Designing a small binder for a Streptomyces CPCC domain

An arginine stands on one of the target's helices, its long, positively charged side chain at one end of a site that also includes leucines, valines and glycines. The target is a cysteine-rich CPCC domain-containing protein from Streptomyces, possibly just one domain of it. Every structure and binding effect described here is predicted by computation, not measured.

Target sequence: MENSTETACRICGYDDSDALFDEYGVPQYVICPCCGNESGLGDDSVSQVRELRGLWVATGAPWAEPGMRPDDWDVLRQLTAVPPQWR

Starting binder, a 91-residue miniprotein: DDEKAKKRIIKIIEKILDAIDEKDDDEVQKIADKYDKFFYEKSLENEDDTFWLEMDALLDALKAGLTRNPEMREFMKELLEKLRDSIKEAQ

Co-folded model of the target and the binder:
């Protein structure tokens, strides 16, 4: 069992230091402003995460909150932030 | 040996790009299905090099079958071209 809080989105790696899963692995049901995934819903396995990531990219990698997207944002750079265990 | 691997990967990417340009959705799916496991396993073996994750994510996206949409086709081509070019520039 992991003893660390997860703040990086399992799908896209977006990380604003807000807890997505707490230190006990309990989902916080936070919606990622980048890919739109809600922690705890459909992201329980690597297989599910990979499917959601593929669909997100296939639809143009849209931001759920477009106003939060950096001007120089790039999806390939964003993917470099995905936690290794969720790749 | 490393150069042979780079050439093989470039050829895979170029086959996908050609299939997208020809709008051959069956061929795009076939290539994505064929190589998805290869890139995925490489991403697990090479956490320091996110190229493999990026390729796996693109192949998963291609399997979603949205390259019929011209905007998505061009989006995917741009990403694939960036990755191909990154290999050509790497030492």
């Amino acid at each position: 069992m992991e003893n660390s809080t997860e703040t990086a989105c399992r799908i896209c790696g977006y990380d604003d230091s807000d807890a997505l899963f707490d230190e006990y692995g309990v989902p916080q049901y936070v919606i990622c402003p980048c890919c739109g995934n809600e922690s705890g819903l459909g992201d329980d396995s690597v297989s599910q995460v990979r499917e959601l990531r593929g669909l997100w990219v296939a639809t143009g990698a849209p931001w759920a909150e477009p106003g939060m997207r950096p001007d120089d944002w790039d999806v390939l750079r964003q993917l470099t932030a995905v936690p290794p265990q969720w790749r | 040996d490393d150069e042979k691997a780079k050439k093989r990967i470039i050829k895979i990417i170029e086959k996908i790009l050609d299939a997208i340009d020809e709008k051959d959705d069956d061929e795009v799916q076939k290539i994505a299905d064929k190589y998805d496991k290869f890139f995925y396993e490489k991403s697990l073996e090479n956490e320091d090099d996110t190229f493999w994750l990026e390729m796996d994510a693109l192949l998963d996206a291609l399997k979603a079958g949205l390259t019929r949409n011209p905007e998505m086709r061009e989006f995917m081509k741009e990403l694939l071209e960036k990755l191909r070019d990154s290999i050509k520039e790497a030492q």

That arginine is target Arg50. At the start it forms salt bridges with binder Asp36, Asp56 and Asp60, and binder Tyr40 rests against it. The binder's third and fourth helices cover most of the remaining site. All changes are to the binder, and each mutant is made from and compared with the incumbent, the best design so far.

Problem. How does the starting design respond to Tyr40Gln in helix 2 with Phe75Ser in helix 4?

Solution. The predicted loss is large, and the starting design stays. Binder Tyr40 lies against target Arg50 and binder Phe75 against target Val57 and Gly60, but the mutant cannot be placed reliably. Swapping both rings for smaller polar groups probably removes useful packing, though the blame cannot be divided.

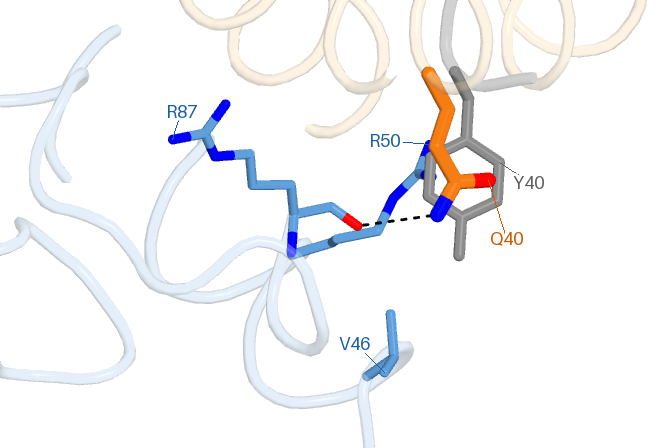
Tyr40Gln near target Val46, Arg50 and Arg87, with the old side chain gray, the new one orange and target residues blue. The close-ups each come from a single predicted structure, whose polar contacts are dashed; the text goes by what most predictions agree on, which may be fewer bonds.

Problem. What follows from Glu54Leu in helix 3 with Met72Leu in helix 4?

Solution. This mutant is a better predicted binder and becomes the incumbent. Binder Leu54 keeps the glutamate's contacts with target Leu76 and Leu79 and adds Val57. Binder Leu72 keeps target Thr59 but lets go of Gly60. Replacing a charge among hydrophobic side chains is a plausible source of the gain, although neither change is tested alone.

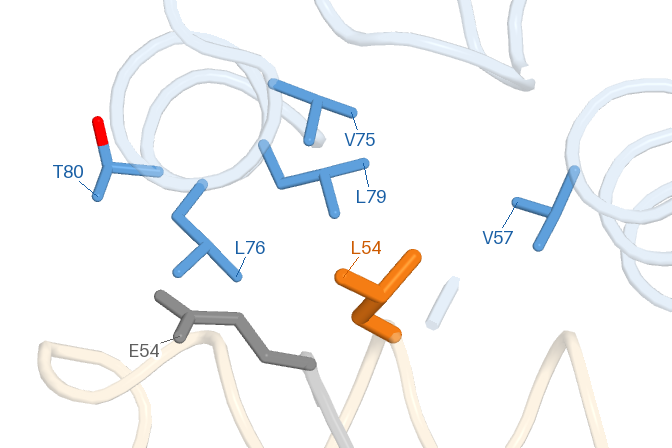
Glu54Leu with target Val57, Val75, Leu76, Leu79 and Thr80.

Problem. What does Ala64Phe, in helix 3, do?

Solution. It is predicted to improve binding and is carried forward. The alanine has no lasting contact, whereas the ring reaches target Glu51, Gly54, Leu55 and Ala58, plausibly using the room that a glycine leaves on a helix. The binder also shifts: its Leu54 gains target Thr80, while its Tyr40 and Leu44 leave target Arg87.

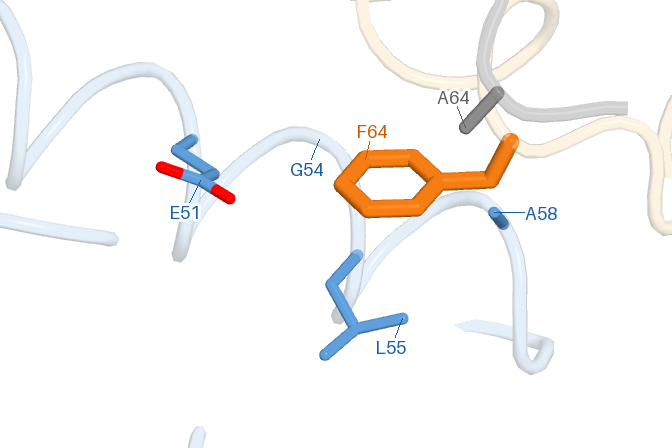
Ala64Phe with target Glu51, Gly54, Leu55 and Ala58, the old binder overlaid on the new pose.

Problem. How does Glu47Tyr, in a loop, fare alongside Leu79Ser in helix 4?

Solution. Predicted binding is sharply reduced, so the incumbent stands. Binder Tyr47 retains the backbone hydrogen bond to target Arg87 and adds packing there and on Pro84. Binder Ser79, however, loses the leucine's hold on target Val75 and Leu76, and the pose moves. That lost hydrophobic cover may be the cost, but the loop change could contribute.

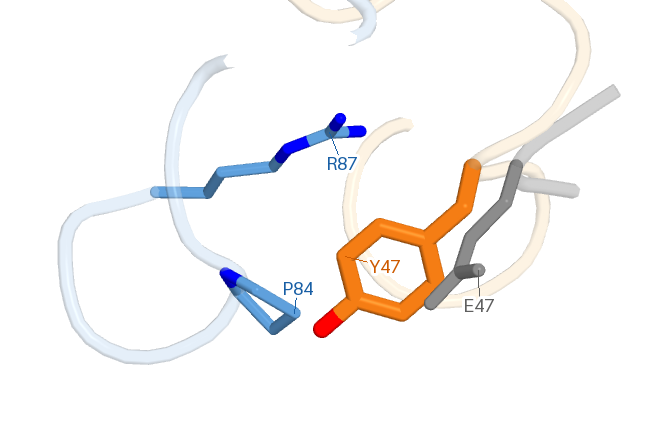
Glu47Tyr with target Pro84 and Arg87, the old binder overlaid on the new pose.

Problem. What comes of Leu58Val in helix 3 with Leu83Tyr in helix 4?

Solution. The result is a much poorer predicted binder, and it is set aside. Both leucines only graze target Leu76, and their replacements only graze target Val57. Yet the pose shifts, and binder Ala61 loses target Val57 and Ala58. Such light contacts explain little; the leucines may help hold the binder's own helices in position.

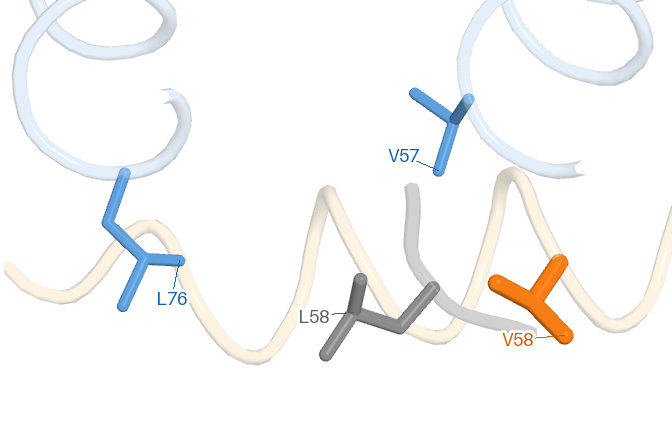
Leu58Val with target Val57 and Leu76.

Problem. What is the effect of Tyr40Arg with Phe75Met?

Solution. The pair is predicted to impair binding and is dropped. Binder Arg40 still lies against target Arg50, but now brings like charges together. Binder Met75 touches target Thr59 instead of Val57 and Gly60, in a shifted pose. Repulsion and the missing ring are both reasonable suspects.

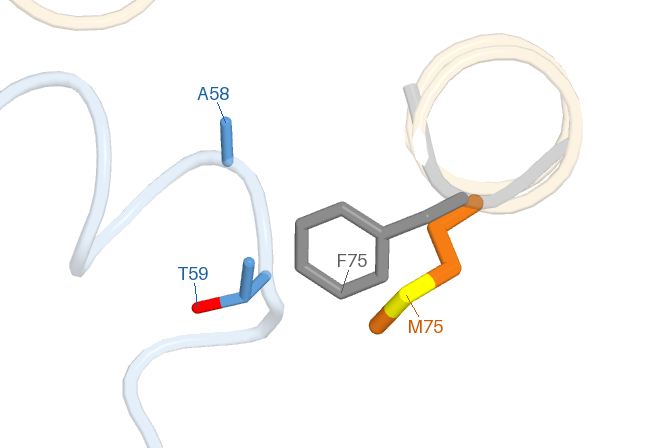
Phe75Met with target Ala58 and Thr59, the old binder overlaid on the new pose.

Problem. How does Tyr40Phe compare with the incumbent?

Solution. Predicted binding is essentially unchanged, and Tyr40 stays. The phenylalanine lies against target Arg50 as the tyrosine does, and also touches Val46. The hydroxyl therefore seems dispensable, since either ring can offer a flat face to the arginine.

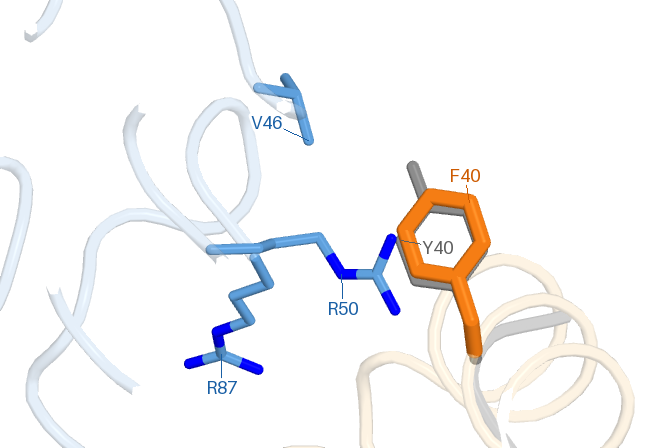
Tyr40Phe with target Val46, Arg50 and Arg87.

Problem. What happens with Phe64Ser?

Solution. It is predicted to diminish binding greatly, so Phe64 remains. The serine merely brushes target Ala58, giving up the ring's contacts with Glu51, Gly54 and Leu55, and binder Leu54 loses target Thr80. Lost packing may be only part of the reason, as serine is also polar and a weak helix former.

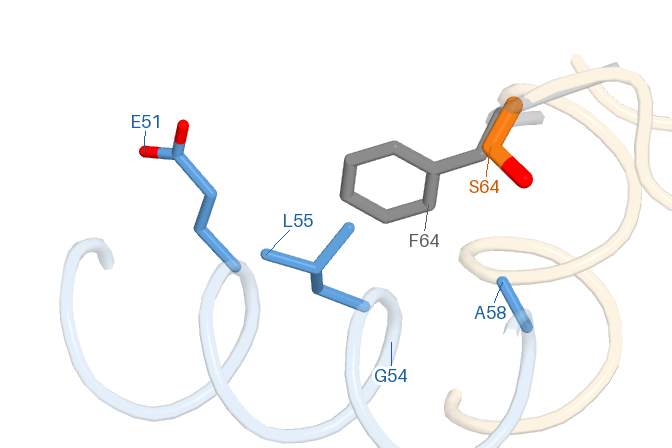
Phe64Ser with target Glu51, Gly54, Leu55 and Ala58.

Problem. Where does Tyr40Trp with Ala61Ile, in helix 3, lead?

Solution. It leads to a large predicted loss, and the incumbent holds. No dependable complex emerges. Binder Ala61 normally sits close against target Gly54, Val57 and Ala58, where a branched side chain may not fit. Tryptophan could equally be too bulky beside target Arg50, so neither change is singled out.

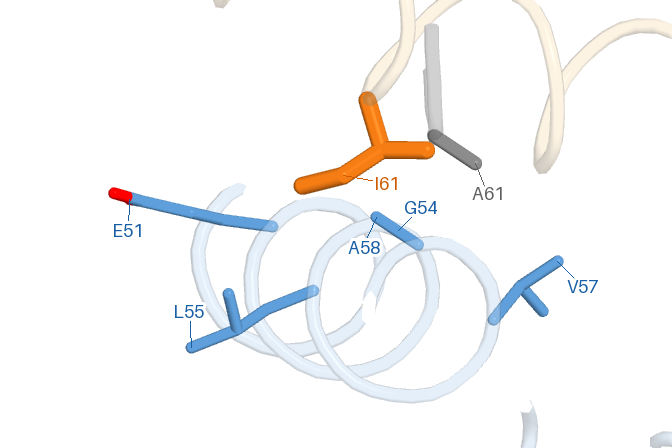
Ala61Ile with target Glu51, Gly54, Leu55, Val57 and Ala58, the mutant overlaid on the earlier pose.

Problem. How does Thr50His, in helix 3, fare with Phe64Thr?

Solution. Predicted binding is about level, and neither change is kept. Binder His50 meets target Thr80 as the threonine does, while binder Thr64 retains only target Ala58. The ring at 64 is thus not always needed. Threonine's methyl group may supply something serine lacks, or the histidine may compensate.

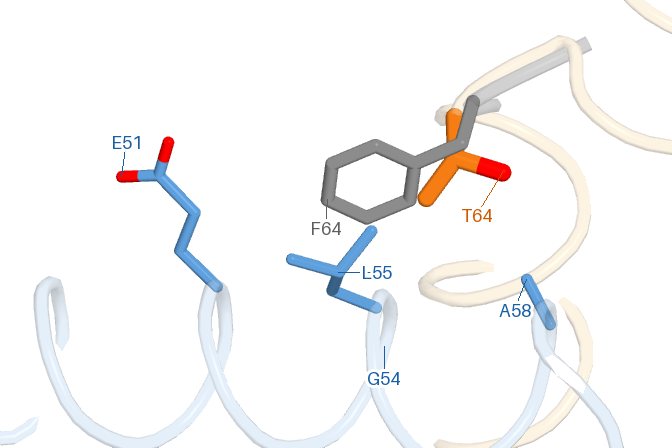
Phe64Thr with target Glu51, Gly54, Leu55 and Ala58.

Problem. What results from Glu47Ile with Phe75Tyr?

Solution. This is a far poorer predicted binder, and it goes no further. In the incumbent, the backbone of binder Glu47 hydrogen-bonds to target Arg87, and binder Phe75 covers target Val57 and Gly60. The mutant has no trustworthy pose, so contacts cannot show which change is responsible.

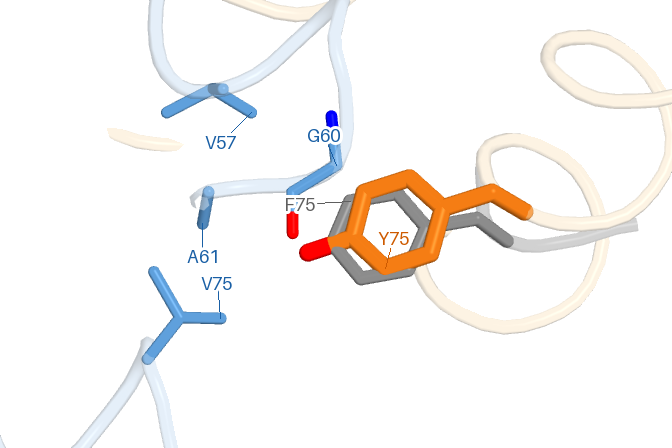
Phe75Tyr with target Val57, Gly60, Ala61 and Val75.

Problem. What does Ala57Leu, in helix 3, do?

Solution. It makes little difference to predicted binding, and the alanine stays. The leucine settles against target Arg53 and Leu79, which the alanine hardly reaches, but binder Glu47 loses its backbone hydrogen bond to target Arg87. The two effects may cancel.

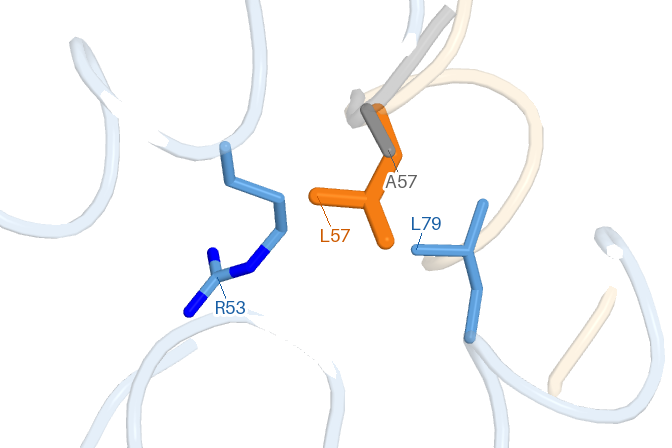
Ala57Leu with target Arg53 and Leu79.

Problem. What follows from Glu47Pro with Leu72Glu?

Solution. Predicted binding is heavily reduced, and the mutant is discarded. Binder Pro47 preserves the backbone bond to target Arg87, and binder Glu72 still touches target Thr59, though binder Phe64 loses target Ala58. These small differences do not explain the drop. A stiffened loop or a poorly accommodated charge might.

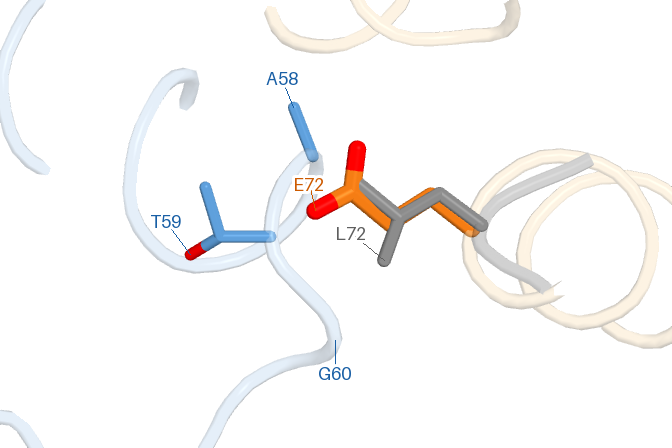
Leu72Glu with target Ala58, Thr59 and Gly60.

Problem. How does Phe75Tyr fare by itself?

Solution. Predicted binding is much the same, and Phe75 is retained. The tyrosine stays on target Gly60 while losing Val57, so either ring appears to serve. This suggests that the loss from Glu47Ile with Phe75Tyr comes from the isoleucine or from the combination.

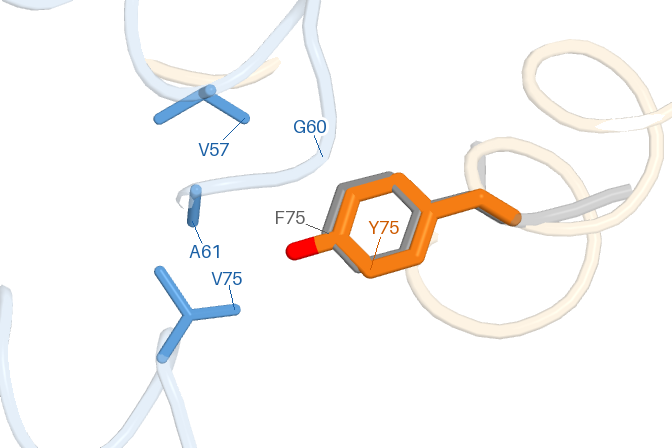
Phe75Tyr with target Val57, Gly60, Ala61 and Val75.

Problem. What is the effect of Leu53Phe, in helix 3?

Solution. It is predicted to boost binding, and this mutant becomes the incumbent. The leucine rests only on target Arg87, whereas the phenylalanine also reaches Arg53, Leu79 and Val82. The larger ring likely fills this hollow better, meeting both its hydrophobic residues and the long arginine side chains.

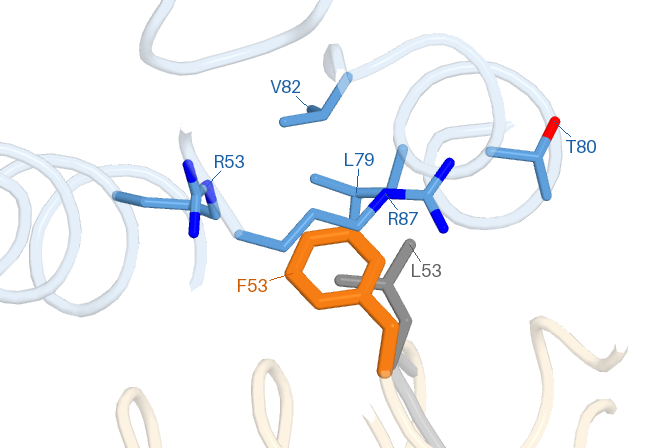
Leu53Phe with target Arg53, Leu79, Thr80, Val82 and Arg87.

Problem. With Phe53 present, what does Phe64Ala do?

Solution. Predicted binding is roughly unchanged, and Phe64 stays. The alanine gives up target Gly54 and Leu55 and just skims Ala58. Since the opposite change helps before Phe53 arrives, the ring's value seems to depend on context. Perhaps Phe53 now steadies the interface enough.

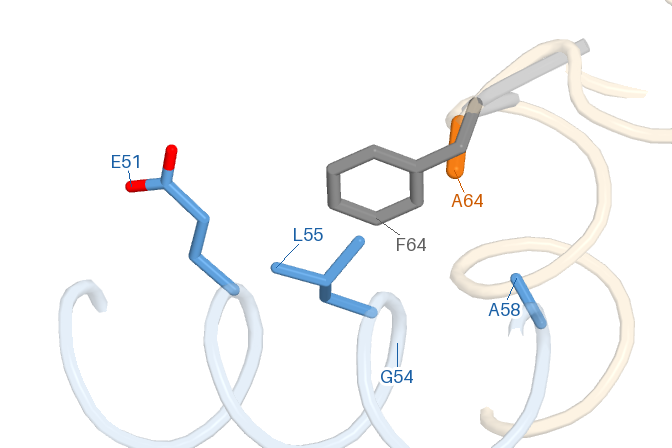
Phe64Ala with target Glu51, Gly54, Leu55 and Ala58.

Problem. What comes of Met76Ile, in helix 4?

Solution. There is no clear predicted gain or loss, so the methionine remains. Both side chains only graze target Val57, which may explain the indifference. Elsewhere, binder Phe64 gains target Glu51, binder Leu58 leaves target Leu76, and binder Lys82 loses its salt bridge to target Asp74.

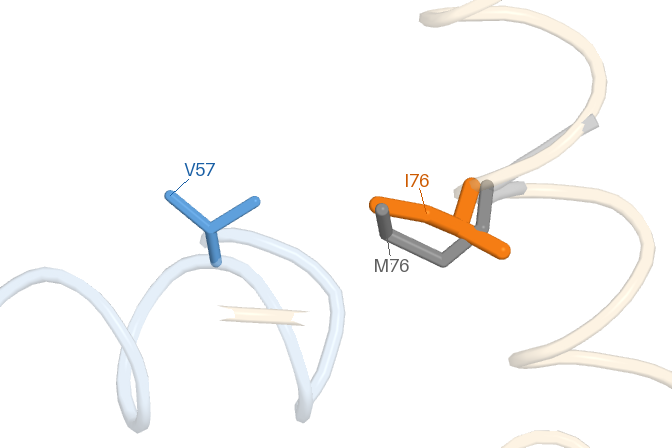
Met76Ile with target Val57.

Problem. How does Asp36Ala, in helix 2, fare with Leu79Tyr?

Solution. Predicted binding holds steady, and the incumbent is kept. Binder Ala36 gives up the salt bridge to target Arg50, perhaps affordable because binder Asp56 and Asp60 remain. Binder Tyr79 covers target Val75 and Leu76 as the leucine does, and binder Phe75 and Leu83 add contacts with that patch. Opposing effects could be hidden in the pair.

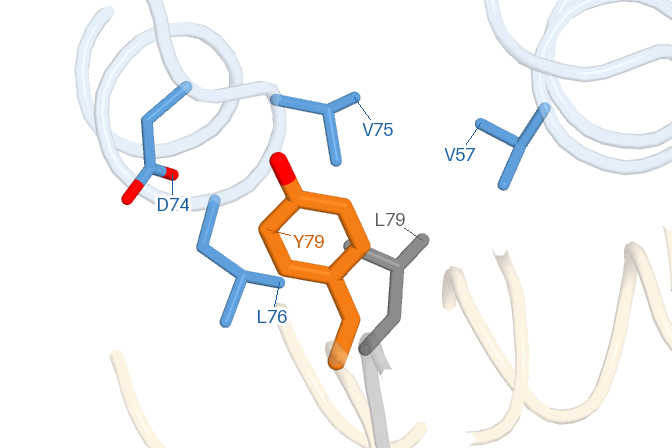
Leu79Tyr with target Val57, Asp74, Val75 and Leu76.

The best design carries Leu53Phe, Glu54Leu, Ala64Phe and Met72Leu. It is a far better predicted binder than the start, with a confidently modelled interface.

Final sequence: DDEKAKKRIIKIIEKILDAIDEKDDDEVQKIADKYDKFFYEKSLENEDDTFWFLMDALLDALKFGLTRNPELREFMKELLEKLRDSIKEAQ

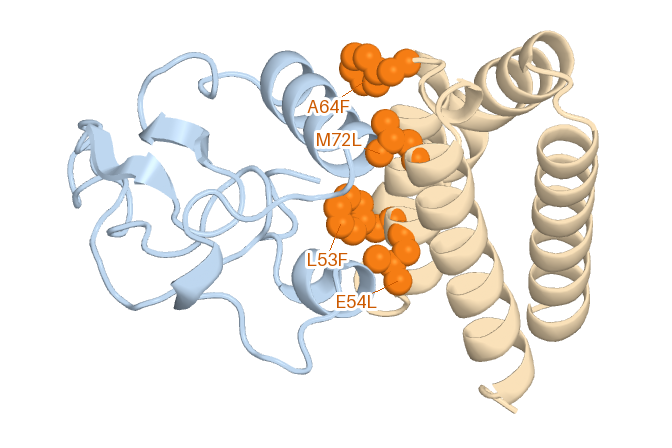
The final complex, with the target pale blue, the binder pale orange and side chains that differ from the start as orange spheres.

For this target, the predictions favor hydrophobic packing flanked by charge pairs. Binder position 53 prefers phenylalanine to leucine among target Arg53, Leu79, Val82 and Arg87. Leucine suits binder 54 beside target Leu76 and Leu79, though its gain is shared with Met72Leu. Binder 79 appears to need a sizeable side chain over target Val75 and Leu76, and phenylalanine or tyrosine serves at binder 75 over target Gly60. Phenylalanine at binder 64 can help near target Gly54 and Ala58, but alanine suffices once Phe53 is present.

Around target Arg50, the favored designs keep binder Asp56 and Asp60, with tyrosine or phenylalanine at 40. The salt bridges from binder Asp36 and Lys82 seem less essential.

The clearest thing to avoid is serine at binder 64. The other warnings come from paired changes and are less certain: a positive charge at 40 beside target Arg50, serine at 75 or 79, added bulk at 61, glutamate at 72, and replacing Glu47, Leu58 or Leu83.